# Side-chain requirements of a minibinder against Echinicola DinB

The target was the damage-inducible protein DinB from Echinicola, or possibly one domain of it. Its binding site combined helical surface with adjoining loops, presenting both hydrophobic side chains and several acidic ones. The binder was a 76-residue minibinder whose two helices were joined by a loop. All structures were computed, and every binding outcome was a prediction drawn from those modelled complexes rather than a measurement.

Target sequence: MEMIVFFKELFDYVFTQNQRIIQQLRDQPDKASERSQLLLSHIVNAHHIWNAKIIQSTPLMKPWDLHSLEKVDSMDRENLENTRAILSEMELDQEVPYRLRGRKTFHHPVGDLLFQVVNHTAYHRGQIATEFRKCGMEPIMSEYIVHKMTGNKKK

Starting binder sequence: RRLTRRERRRRRRLRRQLRLFMRFFRRFLAKMAAAQNGKSGGGNPNLASSLTKDEIKKIVKRYMKRAKKMMKAAKQ

Computed backbone of the complex, before any changes:
Amino acid sequence: MEMIVFFKELFDYVFTQNQRIIQQLRDQPDKASERSQLLLSHIVNAHHIWNAKIIQSTPLMKPWDLHSLEKVDSMDRENLENTRAILSEMELDQEVPYRLRGRKTFHHPVGDLLFQVVNHTAYHRGQIATEFRKCGMEPIMSEYIVHKMTGNKKK
Amino acid sequence: RRLTRRERRRRRRLRRQLRLFMRFFRRFLAKMAAAQNGKSGGGNPNLASSLTKDEIKKIVKRYMKRAKKMMKAAKQ
């Protein structure tokens, strides 16, 4: 499997899991905690920020900005579109400069920064699953291999 | 003076990256124009509609500075 194709599949997986969380929060607004919504907002904020760093555009969101579910949904879709544009126009081994906090400039390949999004999203999905249990909502089992088991037909 | 294979690849990468960057810049400007006119083209609120005039000005200045730097690098 070519690495570009693998990364496209990874971001389809990320998007699918984000949309599952969005739908469950929509379905149970009386049970959903503010912490679950904040964690989901953080997922889409961080994805937006990393896309902006890769492209060298300016991030429009802070890491912990809280958003309505409708704004999260629109951001999730735009993030996927922007990541697909990165995968189409840039090479995974292409190094890009970026800063986090402070003034030091780092240089890492596009593939590392995109994988940071995948890994970071999975980390926070685990926290959201814990919040769902606390609130009486069914936790979402969002592991990558489970996604492949249910969605690998007609590729 | 002829470019090496590595120098040609670098220039190609920079030109493609600049093209992508300019597409994002134009999209940002379009979102600002739509938000200023008070109408959304039948979609969800865009990300730029919550920005102050000062924030927009700073973002445009950053885009312009980076565009100049990227264009210079892509010509090398």

In the starting model, the binder's first helix set Leu20 against target Ile55, Ala85, Ile86 and Met90, while its arginines reached target Glu78, Glu89, Glu91 and Asp93. Binder Leu47, in the loop, met target Met61, Lys71 and Met75, and the second helix lay along target Gln56 to Thr58. Each design was made from, and compared with, the current lead, initially this starting binder.

## The first helix and its neighbouring contacts

In the model, R16K, F21Y, I59L and R66K together appeared to leave the binder far worse at binding. Binder Arg16 had formed a salt bridge to target Glu89 and hydrogen bonds to the nearby backbone, whereas lysine only grazed Glu89. Binder Tyr21 kept target Ser57 but lost Gln56, Leu59 let go of target Thr58, and Lys66 retained a backbone hydrogen bond to target Gln56. Chemically conservative edits had thus thinned several contacts, and they were discarded.

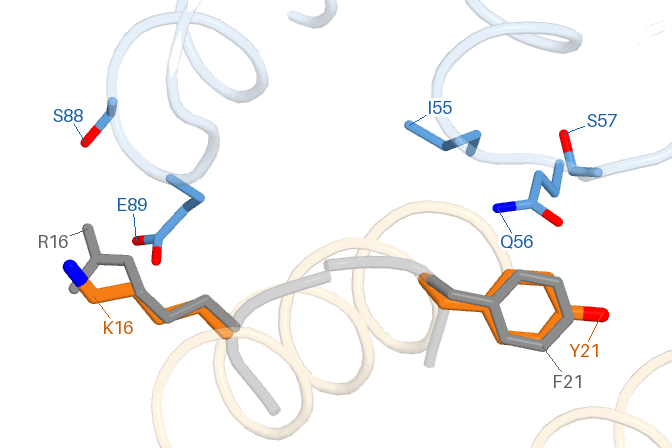
F21Y and R16K near target Gln56, Ser57 and Glu89, with old side chains gray, new ones orange and target residues blue. Throughout, dashed lines are the polar contacts of just the one model drawn; the description keeps to bonds found in a majority of the models.

Once A48L was introduced, the binder was predicted to bind about as before. The leucine reached from the binder's loop to target Leu60, which alanine had not engaged, but binder Arg16 lost its polar contacts around target Glu89. Gain and loss may have cancelled, and the lead was unchanged.

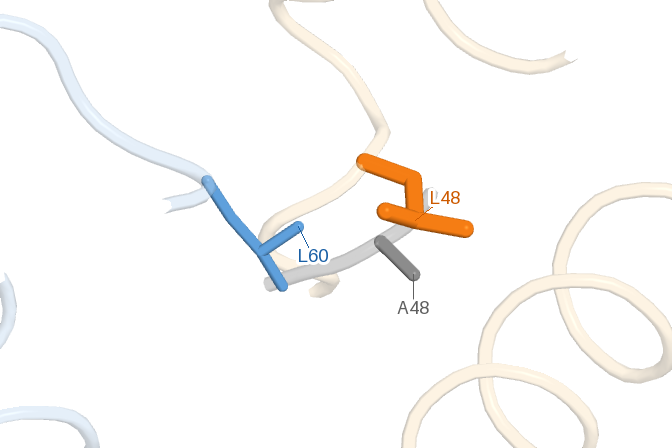
A48L beside target Leu60.

R16S, R19A, L20Q and F21Y probably left the binder binding much less tightly in the model. Binder Ser16 and Ala19 gave up the arginines' salt bridges to target Glu89. Binder Gln20 formed hydrogen bonds at the edge of the hydrophobic patch but abandoned target Ile55, Ala85 and Ile86, and Tyr21 hydrogen-bonded to the backbone of target Gln56. The binder settled differently, and the new polar bonds apparently failed to compensate. The design was dropped.

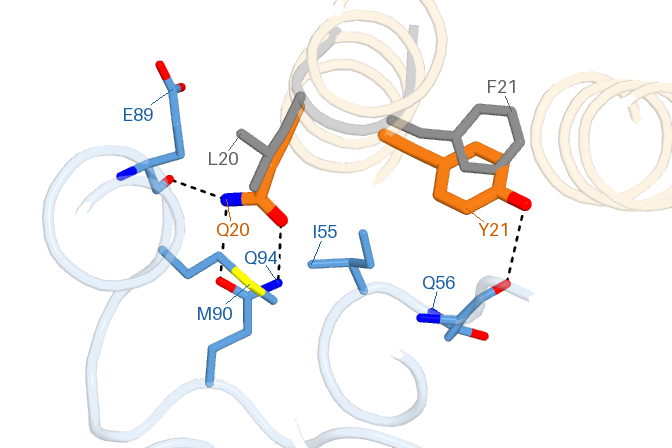
L20Q and F21Y near target Ile55, Gln56, Glu89, Met90 and Gln94, with the old binder laid onto the new pose.

R13Q was likely an improvement in predicted binding and became the current lead. Binder Arg13 had formed salt bridges with target Glu91 and Asp93; glutamine hydrogen-bonded to Glu91 and still rested against Glu91 and Gln94. Binder Gln17 also gained a hydrogen bond to the backbone of target Ile54. Since binder Arg9 already paired with both acids, a neutral side chain may have relieved crowding of positive charge.

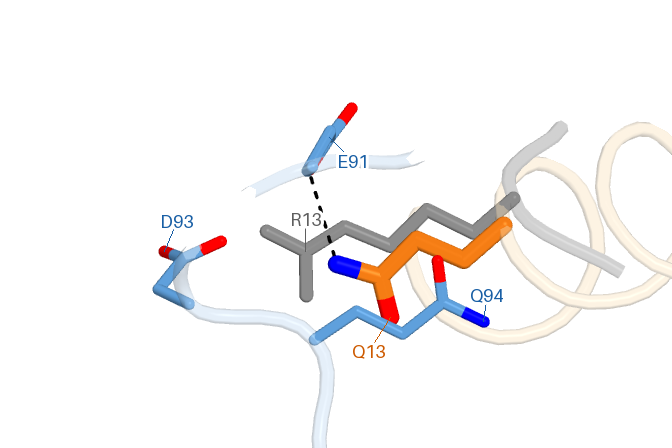
R13Q near target Glu91, Asp93 and Gln94.

With F24A, R62Q and R66Q, the modelled binder may well have bound more avidly, and all three edits were carried forward. Binder Phe24 had leaned on target Ile55 and Asn82, while alanine only brushed the surface. Binder Gln62 stayed marginal at target Thr58, and Gln66 kept contact with target Gln56 without the former backbone hydrogen bond. Binder Gln17 now reached target Ile55, and Arg23 reached target Glu81 and Asn82. Removing the ring may have let the helix reseat, although no edit was isolated.

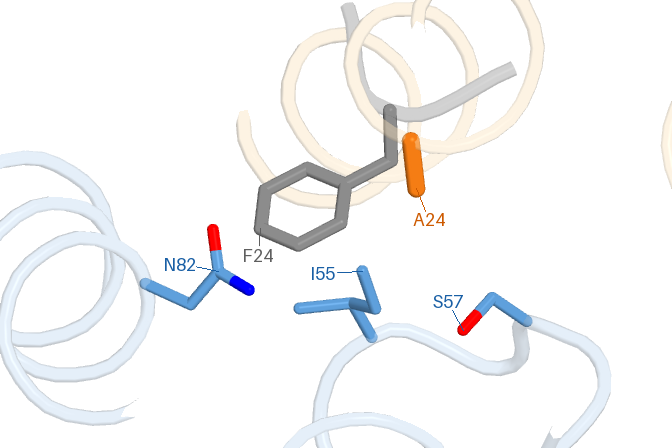
F24A near target Ile55, Ser57 and Asn82.

The design carrying F21L, R27H, F28V and I59M fell far below the current lead in predicted binding and was set aside. Binder Leu21 lost target Gln56, and His27 lost the arginine's salt bridge to target Glu81 and hydrogen bond to Asn82. Binder Val28 and Met59 both still touched target Leu60. Smaller side chains at 21 and 28 may have covered the target less well, but the individual costs were unresolved.

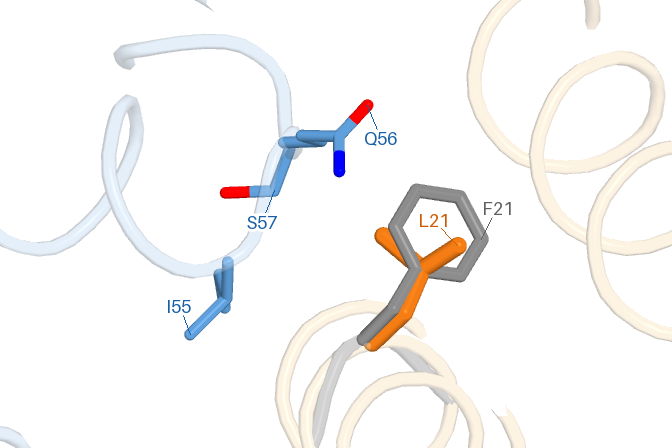
F21L near target Ile55, Gln56 and Ser57.

## The connecting loop and the flanking helices

P45N, I59Y and Q66T appeared to weaken modelled binding and were not kept. In the binder's loop, position 45 moved from target Ser74 to Lys71. Binder Tyr59 met target Thr58 instead of Leu60, and the shorter Thr66 scarcely reached target Gln56. Poorer packing along the second helix was a plausible cause.

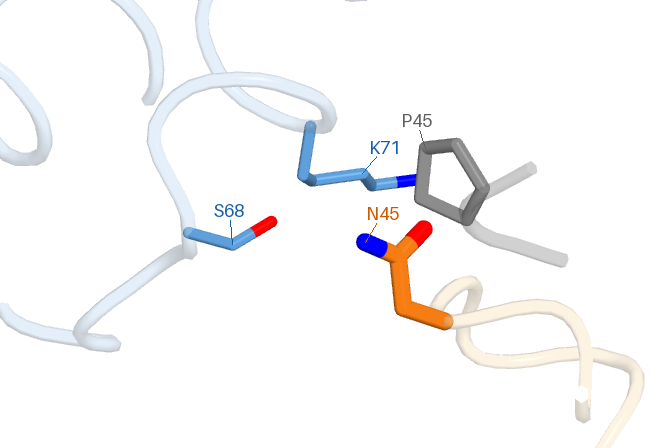
P45N near target Ser68 and Lys71, with the old binder laid onto the new pose.

With P45I alone, predicted binding stayed about the same, and the lead was retained. Isoleucine lost the contact that the binder's proline had made with target Ser74, suggesting that this contact contributed little.

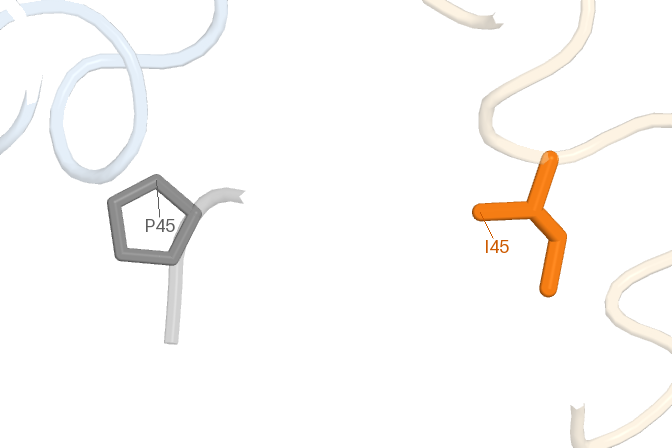
P45I, with the old binder laid onto the new pose and no target residue close enough to be drawn.

R10Y, L20D, F21G and P45K probably left the modelled binder binding far less tightly, and were rejected. The complex could not be placed reliably, so the new contacts were unknown. Binder Arg10 and Pro45 had been peripheral, but Leu20 had occupied the hydrophobic patch and Phe21 had covered target Gln56 and Ser57. Burying aspartate beside target Glu89 should be costly, as should replacing an aromatic ring with helix-destabilizing glycine.

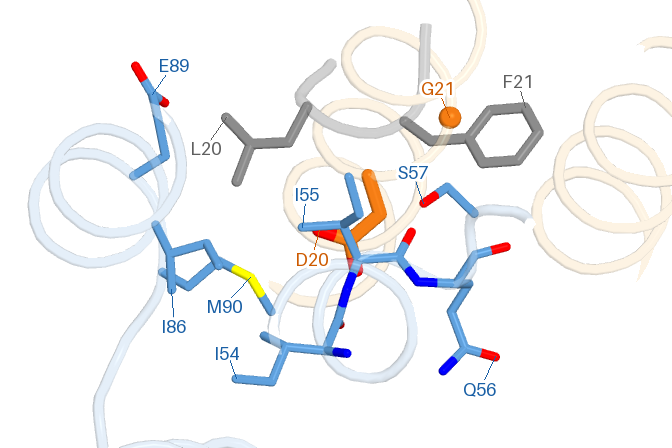
L20D and F21G near target Ile55, Gln56, Ser57, Ile86, Glu89 and Met90, with the variant laid onto the earlier design's pose.

The combination R27N, Q36E, P45V and Q62K was likely a wash for predicted binding and was not carried forward. Binder Asn27 lost the links to target Glu81 and Asn82, position 36 remained out of contact, and Val45 and Lys62 only skimmed the target. Binder Arg27 therefore seemed dispensable, at least alongside these edits.

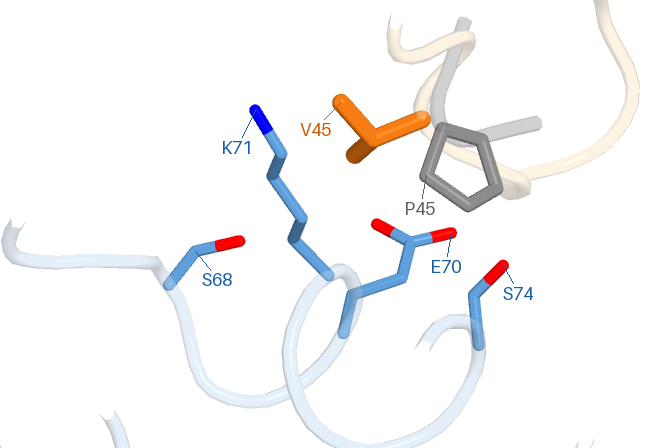
P45V near target Ser68, Glu70, Lys71 and Ser74.

With N44K, the modelled binder may well have bound just as before, so the lead stood. Neither side chain at this position in the binder's loop engaged the target, and a new contact between binder Pro45 and target Glu70 brought no evident benefit.

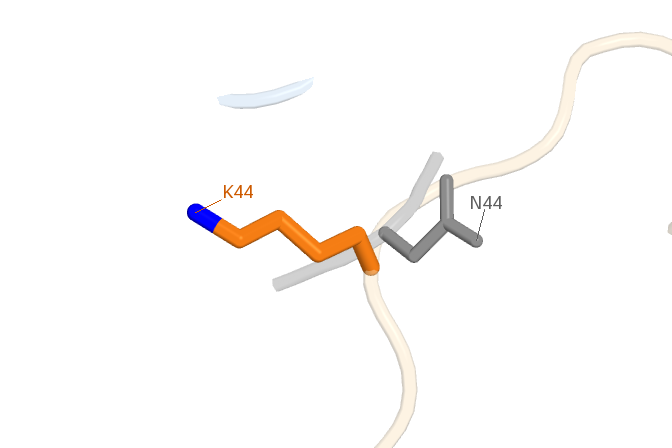
N44K, with no target residue close enough to be drawn.

The design with K31R, A48L, V60K and Y63F outperformed the current lead in predicted binding and replaced it. Binder Arg31 preserved the salt bridge to target Glu78, which binder Arg27 now shared. Binder Leu48 added hydrophobic contact with target Leu60, Phe63 lay against target Ser57 and Thr58 as tyrosine had, and position 60 stayed off the interface. A48L alone had been neutral in the starting binder, so the gain could not be assigned to it or to any other single edit.

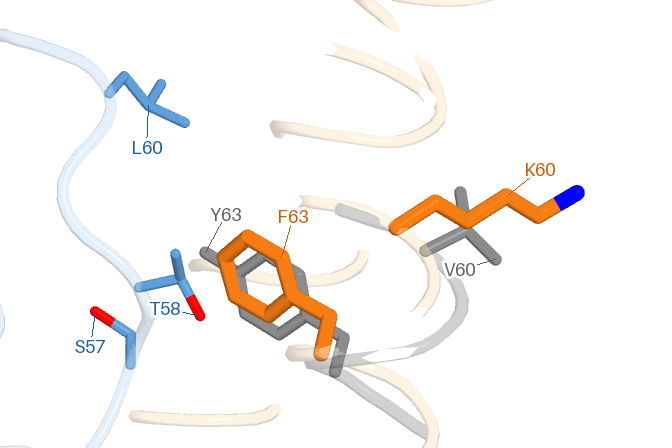
Y63F and V60K near target Ser57, Thr58 and Leu60.

In the model, K58E appeared to leave the binder no better or worse at binding, and it was not retained. Position 58 of the binder's second helix had no lasting contact with the target in either form, which presumably explained why charge reversal was tolerated.

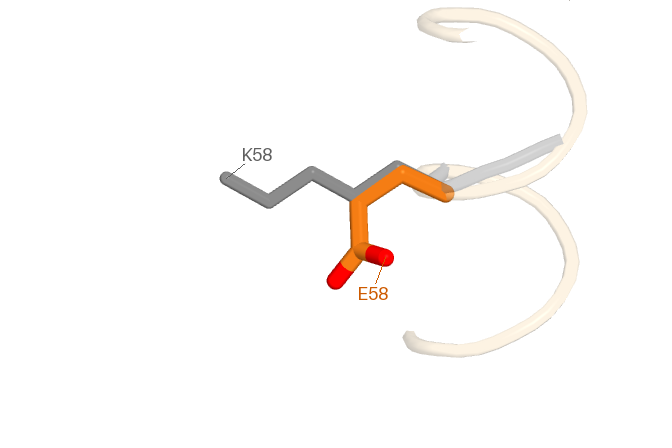
K58E, with no target residue close enough to be drawn.

## The acidic rim and the hydrophobic contacts

Once R9L, Q13A, R16P and P45K were introduced, the binder was predicted to bind more loosely, and the lead remained. Binder Leu9 could not reproduce the salt bridges to target Glu91 and Asp93, and Ala13 lost the hydrogen bond to Glu91. Binder Pro16 still touched target Glu89 but may have strained the helix, while Lys45 left target Glu70 and Lys71. Loss of the polar contacts at this acidic rim probably contributed.

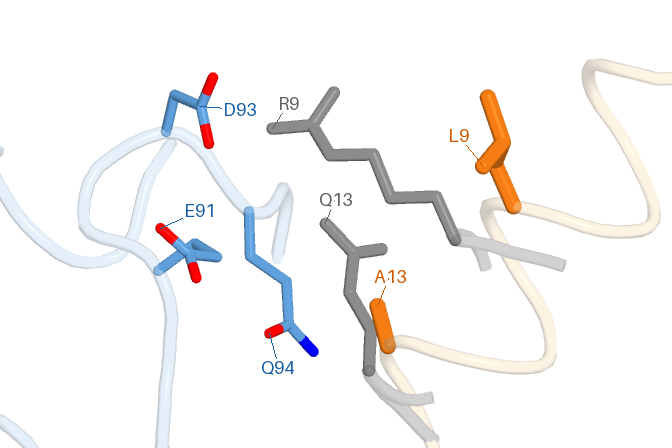
Q13A and R9L near target Glu91, Asp93 and Gln94.

R9Q, L20A, R23L and Q66E probably left the modelled binder binding much less tightly and were discarded. No dependable arrangement of the complex emerged. Binder Arg23 had been marginal and Gln66 had touched target Gln56. The likelier liabilities were removing binder Arg9's charge from target Glu91 and Asp93, and shrinking Leu20 to an alanine too small to cover the hydrophobic patch.

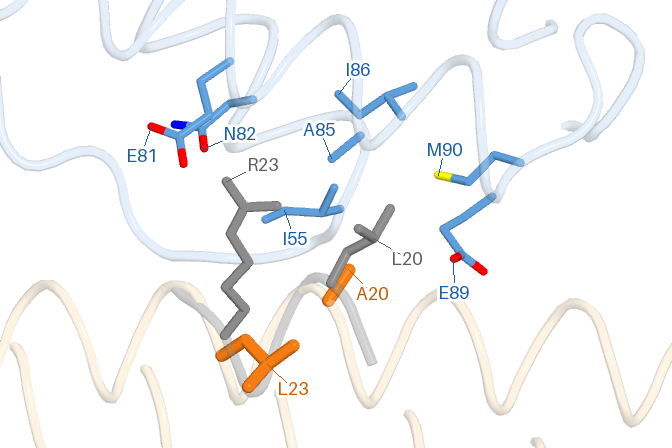
L20A and R23L near target Ile55, Glu81, Ala85, Ile86 and Met90, with the variant laid onto the earlier design's pose.

Q13E, F21Y, N46T and L47V were likely a large setback for predicted binding and were not kept. Binder Glu13 lost the hydrogen bond to target Glu91, perhaps through charge repulsion, and binder Arg9 lost that partner too. Binder Tyr21 preserved the phenylalanine's contacts, and Thr46 gained a backbone hydrogen bond to target Lys71. The shorter Val47, however, no longer reached target Lys71 or Met75, and binder Leu48 left target Leu60, suggesting a less securely seated loop.

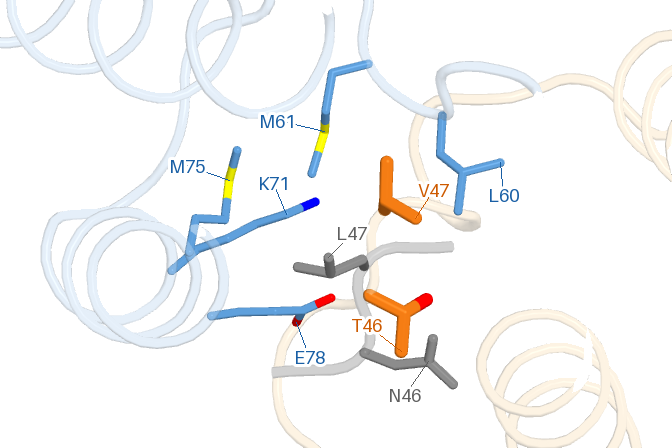
L47V and N46T near target Leu60, Met61, Lys71 and Met75.

With P45V alone, the modelled binder may well have bound just as before, leaving the lead in place. Valine kept the binder's contact with target Glu70 but lost Lys71. As with isoleucine, the loop apparently did not depend on proline here.

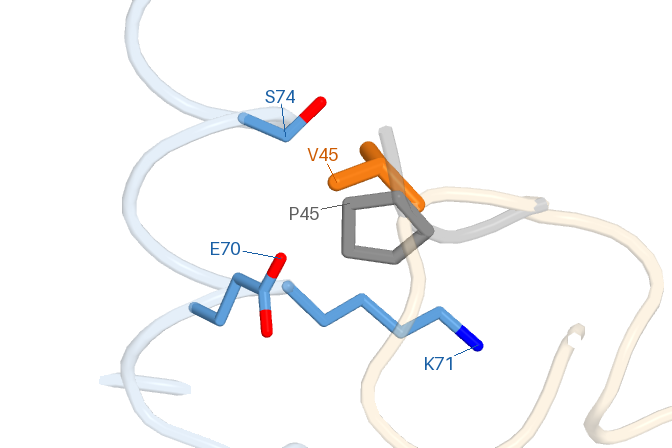
P45V near target Glu70, Lys71 and Ser74.

The Q17L design performed like the current lead in predicted binding and did not replace it. Binder Leu17 retained contact with target Ile55 and Met90 but could not make glutamine's hydrogen bond to the backbone of Ile54. Greater hydrophobicity may have offset that loss.

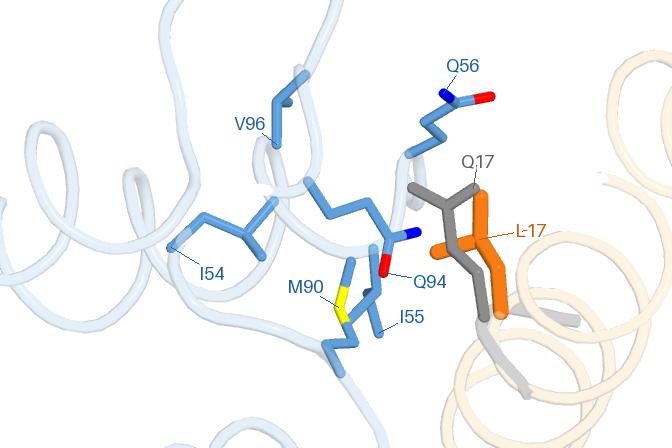
Q17L near target Ile54, Ile55 and Met90.

## What the target asked of a binder

The best design overall carried R13Q, F24A, K31R, A48L, V60K, R62Q, Y63F and R66Q. It was predicted to bind far better than the starting binder, with a confidently modelled interface.

Final binder sequence: RRLTRRERRRRRQLRRQLRLFMRAFRRFLARMAAAQNGKSGGGNPNLLSSLTKDEIKKIKKQFMKQAKKMMKAAKQ

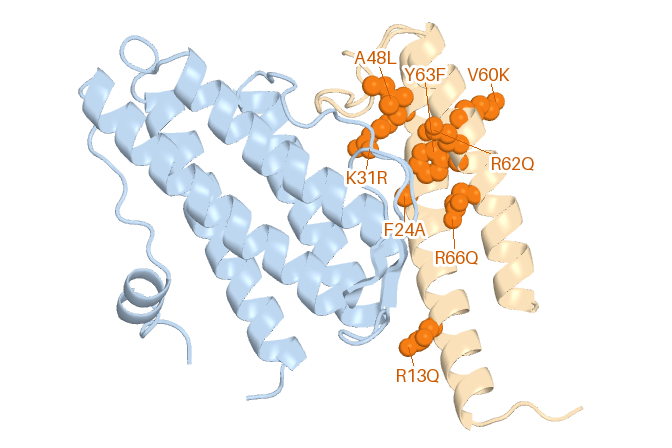
The final complex, with the target pale blue, the binder pale orange and side chains differing from the start as orange spheres.

The predictions favored a hydrophobic centre with polar flanks. Binder Leu20 covered target Ile55, Ala85, Ile86 and Met90, and Phe21 covered target Gln56 and Ser57. Every design altering either fared far worse, although always with other edits present. Around target Leu60, Met61 and Met75, the models favored nonpolar side chains such as binder Phe28, Leu47, Leu48 and Ile59, with Phe63 beside target Ser57 and Thr58.

At the flanks, the favored binder paired Arg9 with target Glu91 and Asp93, Arg19 with Glu89, and Arg31 with Glu78. Neutral glutamine was preferred to arginine at binder position 13, the only gain traced to a single edit. Binder position 24 accommodated alanine, 17 accepted glutamine or leucine, and 44, 45 and 58 tolerated the single edits tried. Subject to the ambiguity of combined edits, the predictions argued against small or polar residues at 20, replacing Phe21, shortening Leu47, removing the charge at 9, and placing an acid at 13.